Biochemist: Which surface does this nanobody cover on its target, a four helix bundle protein from Cyanophyceae?

The target sequence is: MGGTPKTALPPQDRAASLTDQIRRSSRSVCANLAEAWRKRRYKAAFVAKLNDCEAEAAETQVWLTFAVKCQYLTVEEVRELYGNYNQILSGLVKMIINPDNWLLD

The starting nanobody is: EVQLVESGGGLVQPGGSLTLSCAASGFSVSTSGMAWYRQAPGKKRELVAGIFDFGLTFYMDSVKGRFTISRDNAKNSVYLQMNSLRAEDTAVYYCAADVSREGGLHMYWGQGTLVTVSS

Modelled complex:
């Protein structure tokens, strides 16, 4: 009983809300990346936008994990997308730690 | 010497599709940040889509879901697949690349290719 995901499965309207949250955070990652690209002449602004991207990407992975644990999606259905977010996060960390390598001028 | 040559522009009807190509020389597209910009008459040049050196892509909101940026490392080229084209997509499209030089990254530009979306 304790710790089993099946006893804590959300209602059906929560499945639709979870899908919407995944879509929203994915769009936010994309928008923040575009803003970071535009701000590459300004180190502090660039890093601030990269931090926003990292937070949204990590949030998206949390929602994907939750969808699998609650059995709305299978591991197979989300594997590629989750792996893509691992690559996103790895790249973001590289840029945040060493932003000078990606700055213009 | 770094060169970027765009091609694939033309006249297309609303709802149509075009593929823009950017052939690069003097550097590798596989390890460079690449982007497409566009400039409509009377407007500032604006970012359309980009791809970071590690492969992550991004798009401006108005083209997301309609445009796709991609790289072909074997042809040392970058593409912009444009679907469901609209009149407001009419612009000169420019390929841009970040290339490492002394003192950091320098952005290089192609000459541009005109896309006209009109009935």
């Amino acid at each position: 009983m304790g710790g089993t995901p099946k006893t804590a499965l959300p209602p059906q309207d929560r499945a639709a809300s979870l899908t919407d949250q995944i879509r929203r955070s994915s769009r936010s990652v994309c928008a923040n990346l575009a803003e970071a690209w535009r701000k590459r002449r300004y180190k502090a602004a660039f890093v601030a936008k990269l931090n926003d991207c990292e937070a949204e990407a990590a949030e998206t992975q949390v929602w994907l994990t939750f969808a699998v644990k609650c059995q709305y999606l299978t591991v197979e259905e989300v594997r590629e997308l989750y792996g893509n977010y691992n690559q996103i996060l790895s790249g973001l960390v590289k840029m945040i730690i060493n932003p000078d390598n990606w700055l213009l001028d | 010497e770094v060169q970027l040559v765009e091609s694939g522009g033309g006249l297309v009807q609303p709802g149509g599709s075009l593929t823009l190509s950017c052939a690069a020389s003097g550097f590798s597209v596989s390890t460079s940040g690449m982007a497409w910009y566009r400039q409509a008459p009377g407007k500032k040049r604006e970012l359309v889509a980009g791809i970071f050196d590690f492969g992550l892509t991004f798009y401006m909101d108005s083209v997301k879901g309609r445009f796709t940026i991609s790289r072909d490392n074997a042809k040392n080229s970058v593409y912009l697949q444009m679907n469901s084209l609209r009149a407001e997509d009419t612009a000169v499209y420019y390929c841009a690349a970040d290339v490492s030089r002394e003192g950091g990254l320098h952005m290089y530009w192609g000459q541009g290719t005109l896309v006209t979306v009109s009935s």

Structural biologist: It covers a helical face around the target's Trp37 and Met95, along with nearby loops bearing Arg40 and Trp102. Numbering runs sequentially along each chain, without an antibody scheme. All structures and outcomes here are computed rather than measured, with each effect drawn from comparing predicted interfaces.

Biochemist: The starting nanobody is the parent sequence, then. What do Phe52→Trp in CDR2 and Leu105→Met in CDR3 do to it?

Structural biologist: Phe52 rests against the target's Trp37 and Met95, while Leu105 meets its Trp102 and forms a backbone hydrogen bond with its Asp105. The pair is predicted to bind worse. No reliable pose emerges, so the contacts cannot say which swap is responsible.

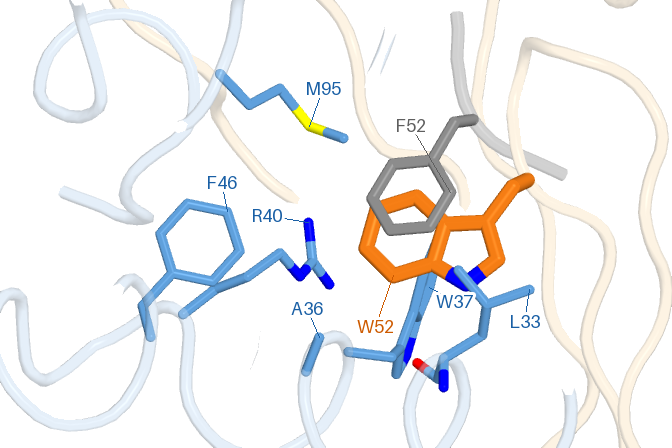
Phe52→Trp near target Trp37 and Met95, with the old side chain gray, the new one orange and target residues blue. Each close-up shows one of several predicted models, with close polar atoms joined by dashes; a bond that most other predictions lack is treated as absent in the text.

Biochemist: How about Phe54→Ile in CDR2 with Asp98→Ser in CDR3?

Structural biologist: Phe54 covers the target's Gly91 and Met95, and Asp98 forms a salt bridge with its Arg40. This variant ranks lower, and its placement is uncertain. Serine cannot keep the charge pairing, a plausible cost, though the trial does not separate the swaps.

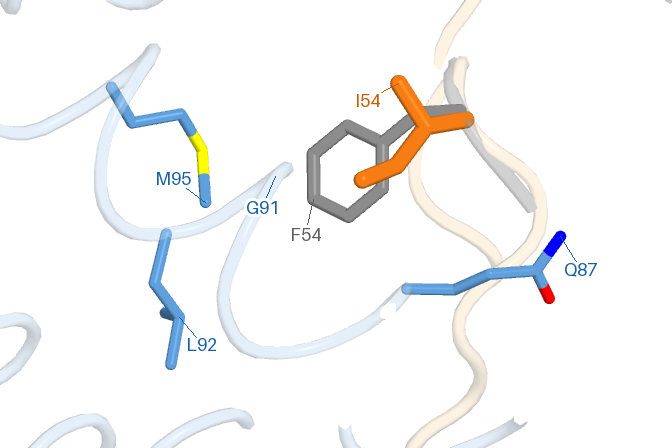
Phe54→Ile, overlaid on the parent's pose, near target Gly91 and Met95.

Biochemist: And Asp53→Tyr, in CDR2?

Structural biologist: Asp53 hydrogen-bonds to the target's Trp102. With tyrosine, the nanobody is predicted to bind far worse and has no dependable pose. The bulky ring probably cannot reproduce a bond suited to a short carboxylate.

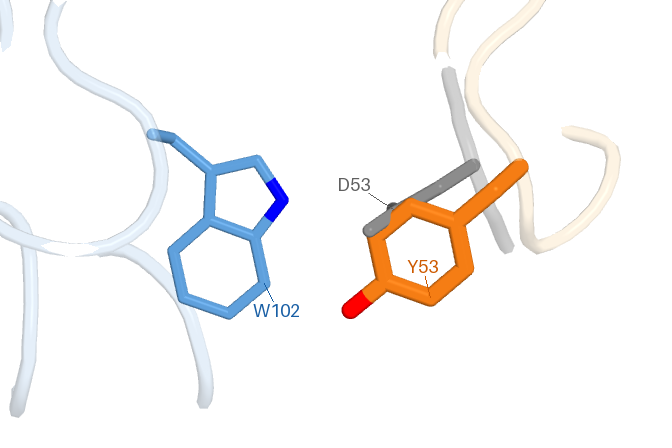
Asp53→Tyr, overlaid on the parent's pose, beside target Trp102.

Biochemist: What happens with Met107→Asp in CDR3?

Structural biologist: Met107 lies against the target's Trp37 and Leu104. The swap ranks far lower, leaving the binding geometry unresolved. Aspartate may be too short to preserve that packing, and may hold its charge too near nonpolar surface.

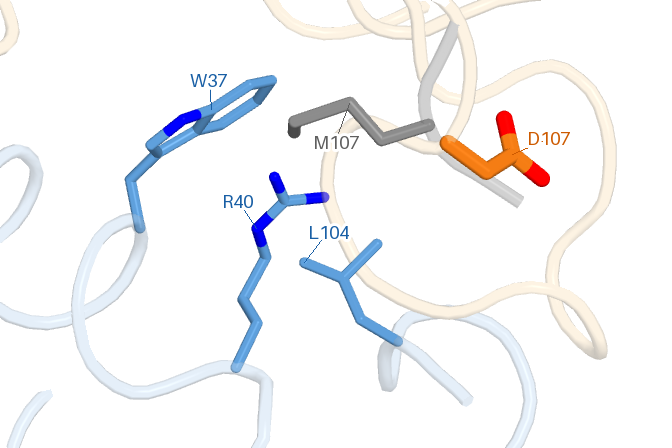
Met107→Asp, overlaid on the parent's pose, near target Trp37, Arg40 and Leu104.

Biochemist: What about Leu56→Glu in CDR2?

Structural biologist: Leu56 sits against the target's Leu33 and Ile88. Predicted binding is much worse, with no trustworthy pose. Burying a charge on that hydrophobic patch would likely strip away its water without supplying a partner.

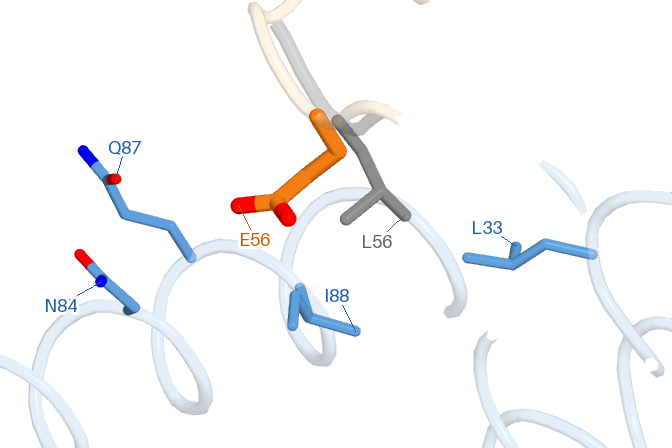
Leu56→Glu, overlaid on the parent's pose, near target Leu33 and Ile88.

Biochemist: How does Gly104→Lys in CDR3 fare?

Structural biologist: Gly104 has no consistent contact with the target. The lysine variant ranks higher and becomes the parent sequence. Lys104 leans on the target's Asp105, and the binder's His106 now does too. Added packing and a positive charge near an acid may both help, although no salt bridge is modelled.

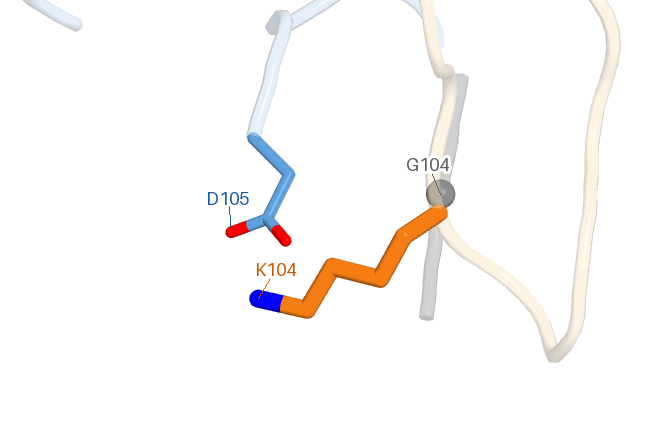
Gly104→Lys beside target Asp105.

Biochemist: What of Asp98→Asn with His106→Lys, both in CDR3?

Structural biologist: Asp98 pairs with the target's Arg40, and His106 has that new contact with its Asp105. Together the swaps rank far lower, and the complex cannot be placed reliably. Asparagine keeps aspartate's shape but drops its charge, which could matter, as could losing the histidine.

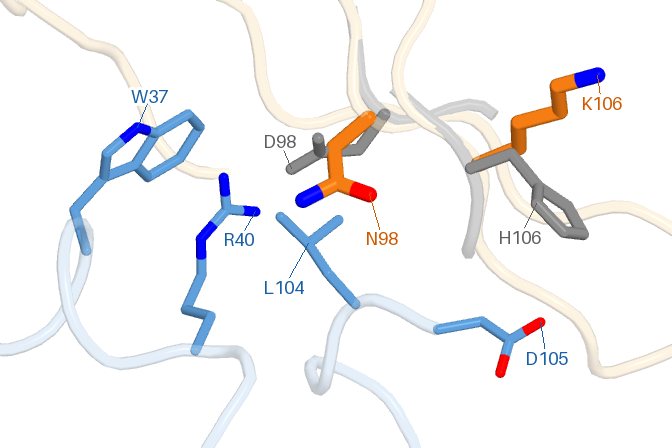
Asp98→Asn and His106→Lys, overlaid on the parent's pose, near target Arg40 and Asp105.

Biochemist: And Tyr59→Val in CDR2 with Asp98→Leu?

Structural biologist: Tyr59 only grazes the target's Cys30 and Ala34, while Asp98 holds the salt bridge. This combination is predicted to bind far worse, again without a clear pose. I suspect the missing charge, but the valine may contribute.

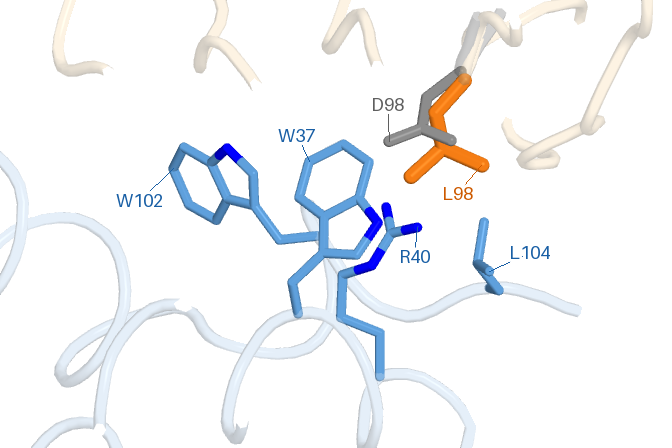
Asp98→Leu, overlaid on the parent's pose, near target Trp37, Arg40 and Leu104.

Biochemist: What comes of Ser100→Arg with Met107→Glu, both in CDR3?

Structural biologist: Ser100 has no lasting target contact, and Met107 now touches the target's Leu104. The pair is predicted to bind better, so both swaps join the parent sequence. Arg100 hydrogen-bonds to the backbone of the target's Asn101. Glu107 forms salt bridges with the target's Arg40 and Arg41 while staying against its Leu104, which the binder's Asp98 also meets. Being one carbon longer, glutamate may reach arginines that aspartate cannot, though neither swap can take the credit alone.

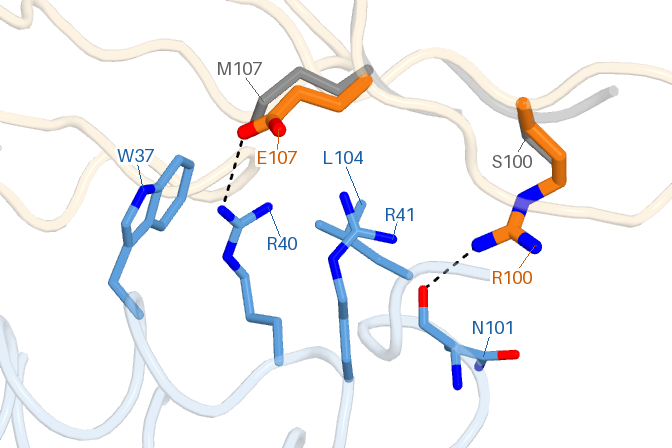
Met107→Glu and Ser100→Arg with target Arg40, Arg41, Asn101 and Leu104.

Biochemist: What does Ile51→Met in CDR2 do?

Structural biologist: Ile51 just brushes the target's Trp37. The ranking is essentially unchanged, and the parent sequence keeps isoleucine. Methionine makes the same glancing contact, so this position probably contributes little directly.

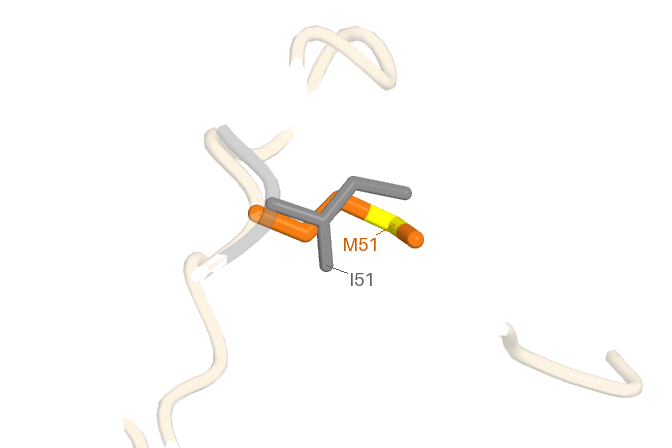
Ile51→Met, with no target residue near enough to draw.

Biochemist: And Ala35→Val in CDR1?

Structural biologist: Ala35 sits against the target's Trp37. Valine ranks far lower. It still meets that ring, as the binder's Asp98 now does, but framework Leu47 loses the target's Ala34. The branched side chain may be too large for the space, shifting the surrounding fit.

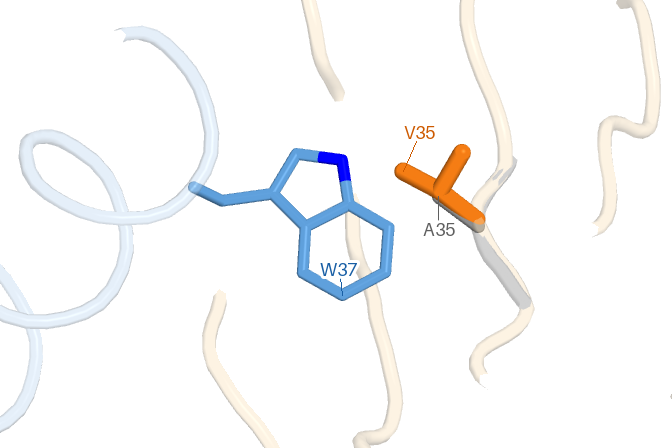
Ala35→Val beside target Trp37.

Biochemist: How do Phe54→Ile and Asp98→Ser fare in the current parent sequence?

Structural biologist: Here Phe54 touches the target's Gly91, Met95 and Trp102, and Asp98 engages its Arg40 and Leu104. The variant is predicted to bind far worse, with no settled pose. The swaps gained along CDR3 apparently cannot compensate for this pair.

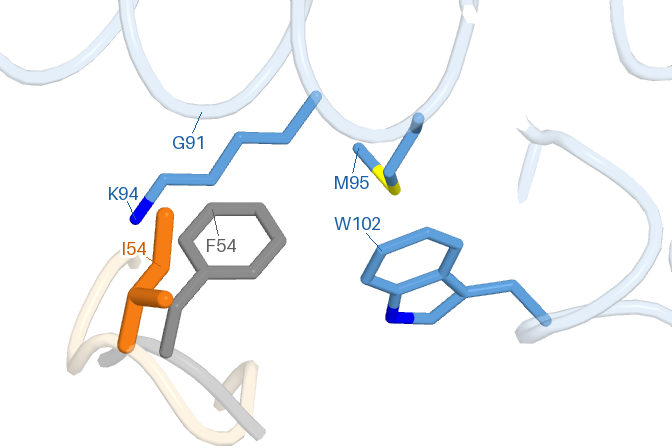
Phe54→Ile, overlaid on the parent's pose, near target Gly91, Met95 and Trp102.

Biochemist: What about Gly33→Met with Met34→Ile in CDR1?

Structural biologist: Both original residues only skim the target's Trp37. The result ranks much lower. Ile34 remains marginal, while Met33 presses on the target's Trp37 and Trp102. The binder's Met60 gains target Arg38, but its Leu47 loses target Ala34 and Arg38, and its Asp53 stops packing against Trp102. Added bulk may displace established contacts, though the two swaps are not separated.

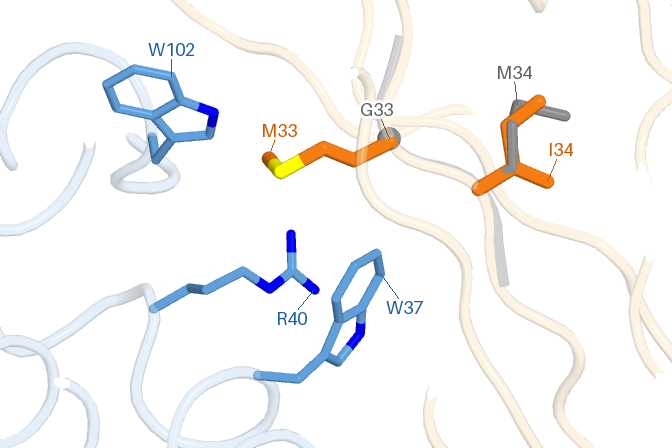
Gly33→Met and Met34→Ile near target Trp37, Arg40 and Trp102.

Biochemist: And Phe54→Ile alone?

Structural biologist: Phe54 lies across the target's Gly91, Met95 and Trp102. Isoleucine ranks higher and enters the parent sequence. It keeps Gly91 and Met95, while the binder's Phe52 gains target Phe46 and its Leu56 gains target Gly91 and Leu92. A smaller hydrophobic side chain may let CDR2 settle closer. This also points to Asp98→Ser as the likely liability when the two are paired.

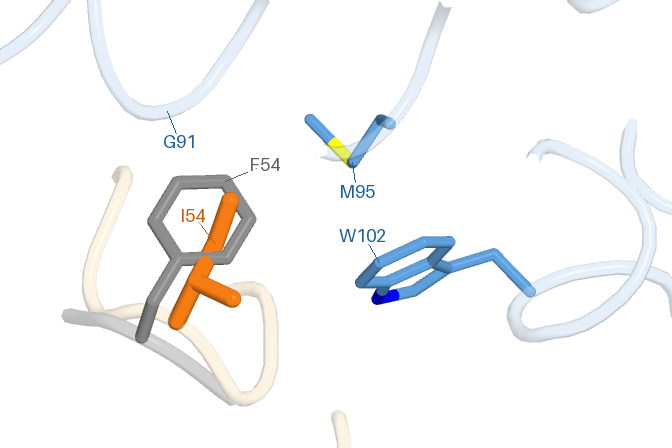
Phe54→Ile with target Gly91, Met95 and Trp102.

Biochemist: What happens with Ile54→Val and Leu105→Tyr?

Structural biologist: Ile54 covers the target's Gly91 and Met95. Leu105 lies along its Trp102, Leu103 and Leu104, with the backbone bond to its Asp105. Predicted binding is far worse. Yet those contacts persist: Val54 adds target Lys94 and Trp102, Tyr105 adds target Asn101, and the binder's Phe52 adds target Ala36. The contacts do not explain the drop.

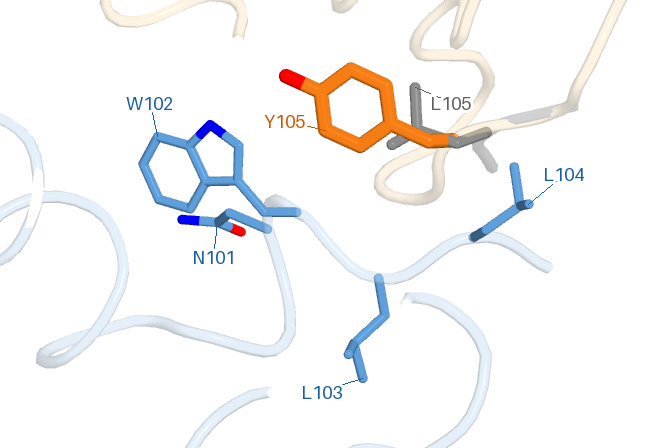
Leu105→Tyr with target Asn101, Trp102, Leu103 and Leu104.

Biochemist: How about Gly33→Val?

Structural biologist: Gly33 makes only faint contact with the target's Trp37. This swap ranks far lower and yields no reliable pose. Taken with the methionine variant, it suggests there is little room for a side chain here.

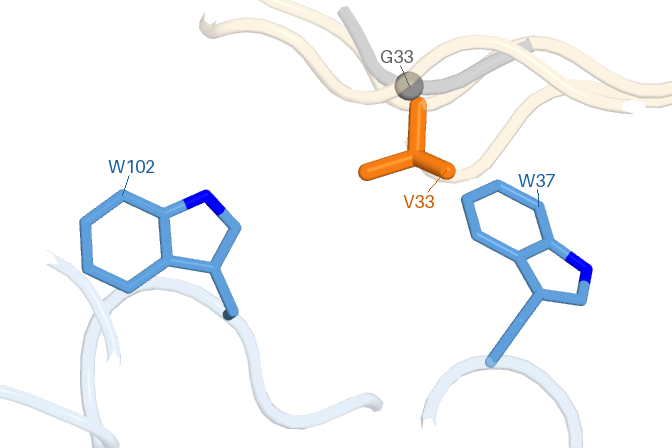
Gly33→Val, overlaid on the parent's pose, near target Trp37 and Trp102.

Biochemist: And Asp98→Ile?

Structural biologist: Asp98 bridges to the target's Arg40 and touches its Leu104. With isoleucine, the nanobody is predicted to bind far worse, and its position is uncertain. This swap stands alone, so it strengthens the inference that the salt bridge matters: serine, asparagine, leucine and isoleucine all lack the charge, and every variant carrying one here ranks lower.

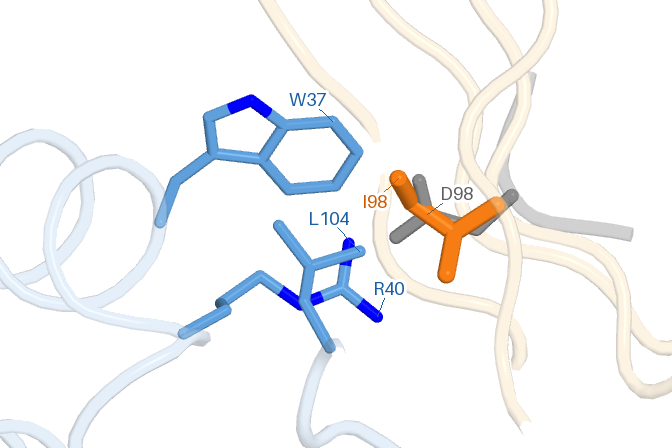
Asp98→Ile near target Trp37, Arg40 and Leu104.

Biochemist: Which design ranks highest overall?

Structural biologist: The one carrying Phe54→Ile, Ser100→Arg, Gly104→Lys and Met107→Glu. It is predicted to bind far better than the start, with a confidently modelled interface.

Its sequence is: EVQLVESGGGLVQPGGSLTLSCAASGFSVSTSGMAWYRQAPGKKRELVAGIFDIGLTFYMDSVKGRFTISRDNAKNSVYLQMNSLRAEDTAVYYCAADVRREGKLHEYWGQGTLVTVSS

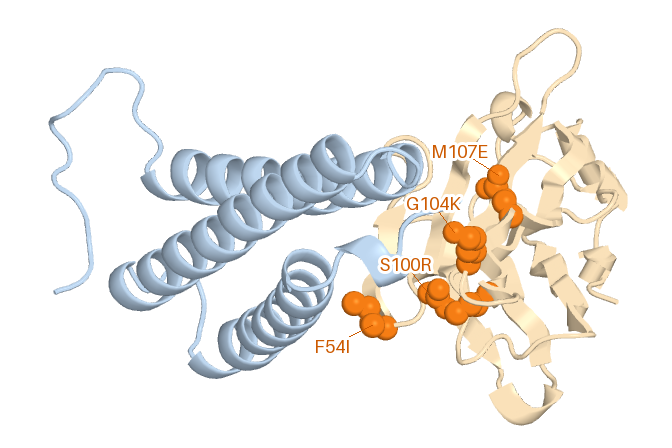
The whole final complex, with the target pale blue, the binder pale orange and side chains that differ from the start as orange spheres.

Biochemist: So what does this target want from a binder?

Structural biologist: The predictions favor a close fit around the target's Trp37. The binder supplies small residues at Gly33 and Ala35, hydrophobic packing from Leu47, Phe52 and Phe58, and a hydrogen bond from Tyr37. Beside these, its aliphatic Ile54 and Leu56 suit the helix around target Gly91, and its short Asp53 bonds to target Trp102.

In CDR3, they favor acids facing the target's arginines: Asp98 for Arg40, and the longer Glu107 for Arg40 and Arg41. The binder's Arg100, Lys104 and Leu105 follow the target's tail from Asn101 to Asp105, offering long basic side chains at its polar positions and a hydrophobic one between. In the framework, Asp61 pairs with target Arg27 and Lys64 touches target Cys30, though no trial tests either.

They disfavor added bulk at binder positions 33, 35 and 53, an acid at 56, a short acid at 107, and loss of the negative charge at 98. Extra contacts alone do not ensure better predicted binding, especially when they come at the expense of the existing fit.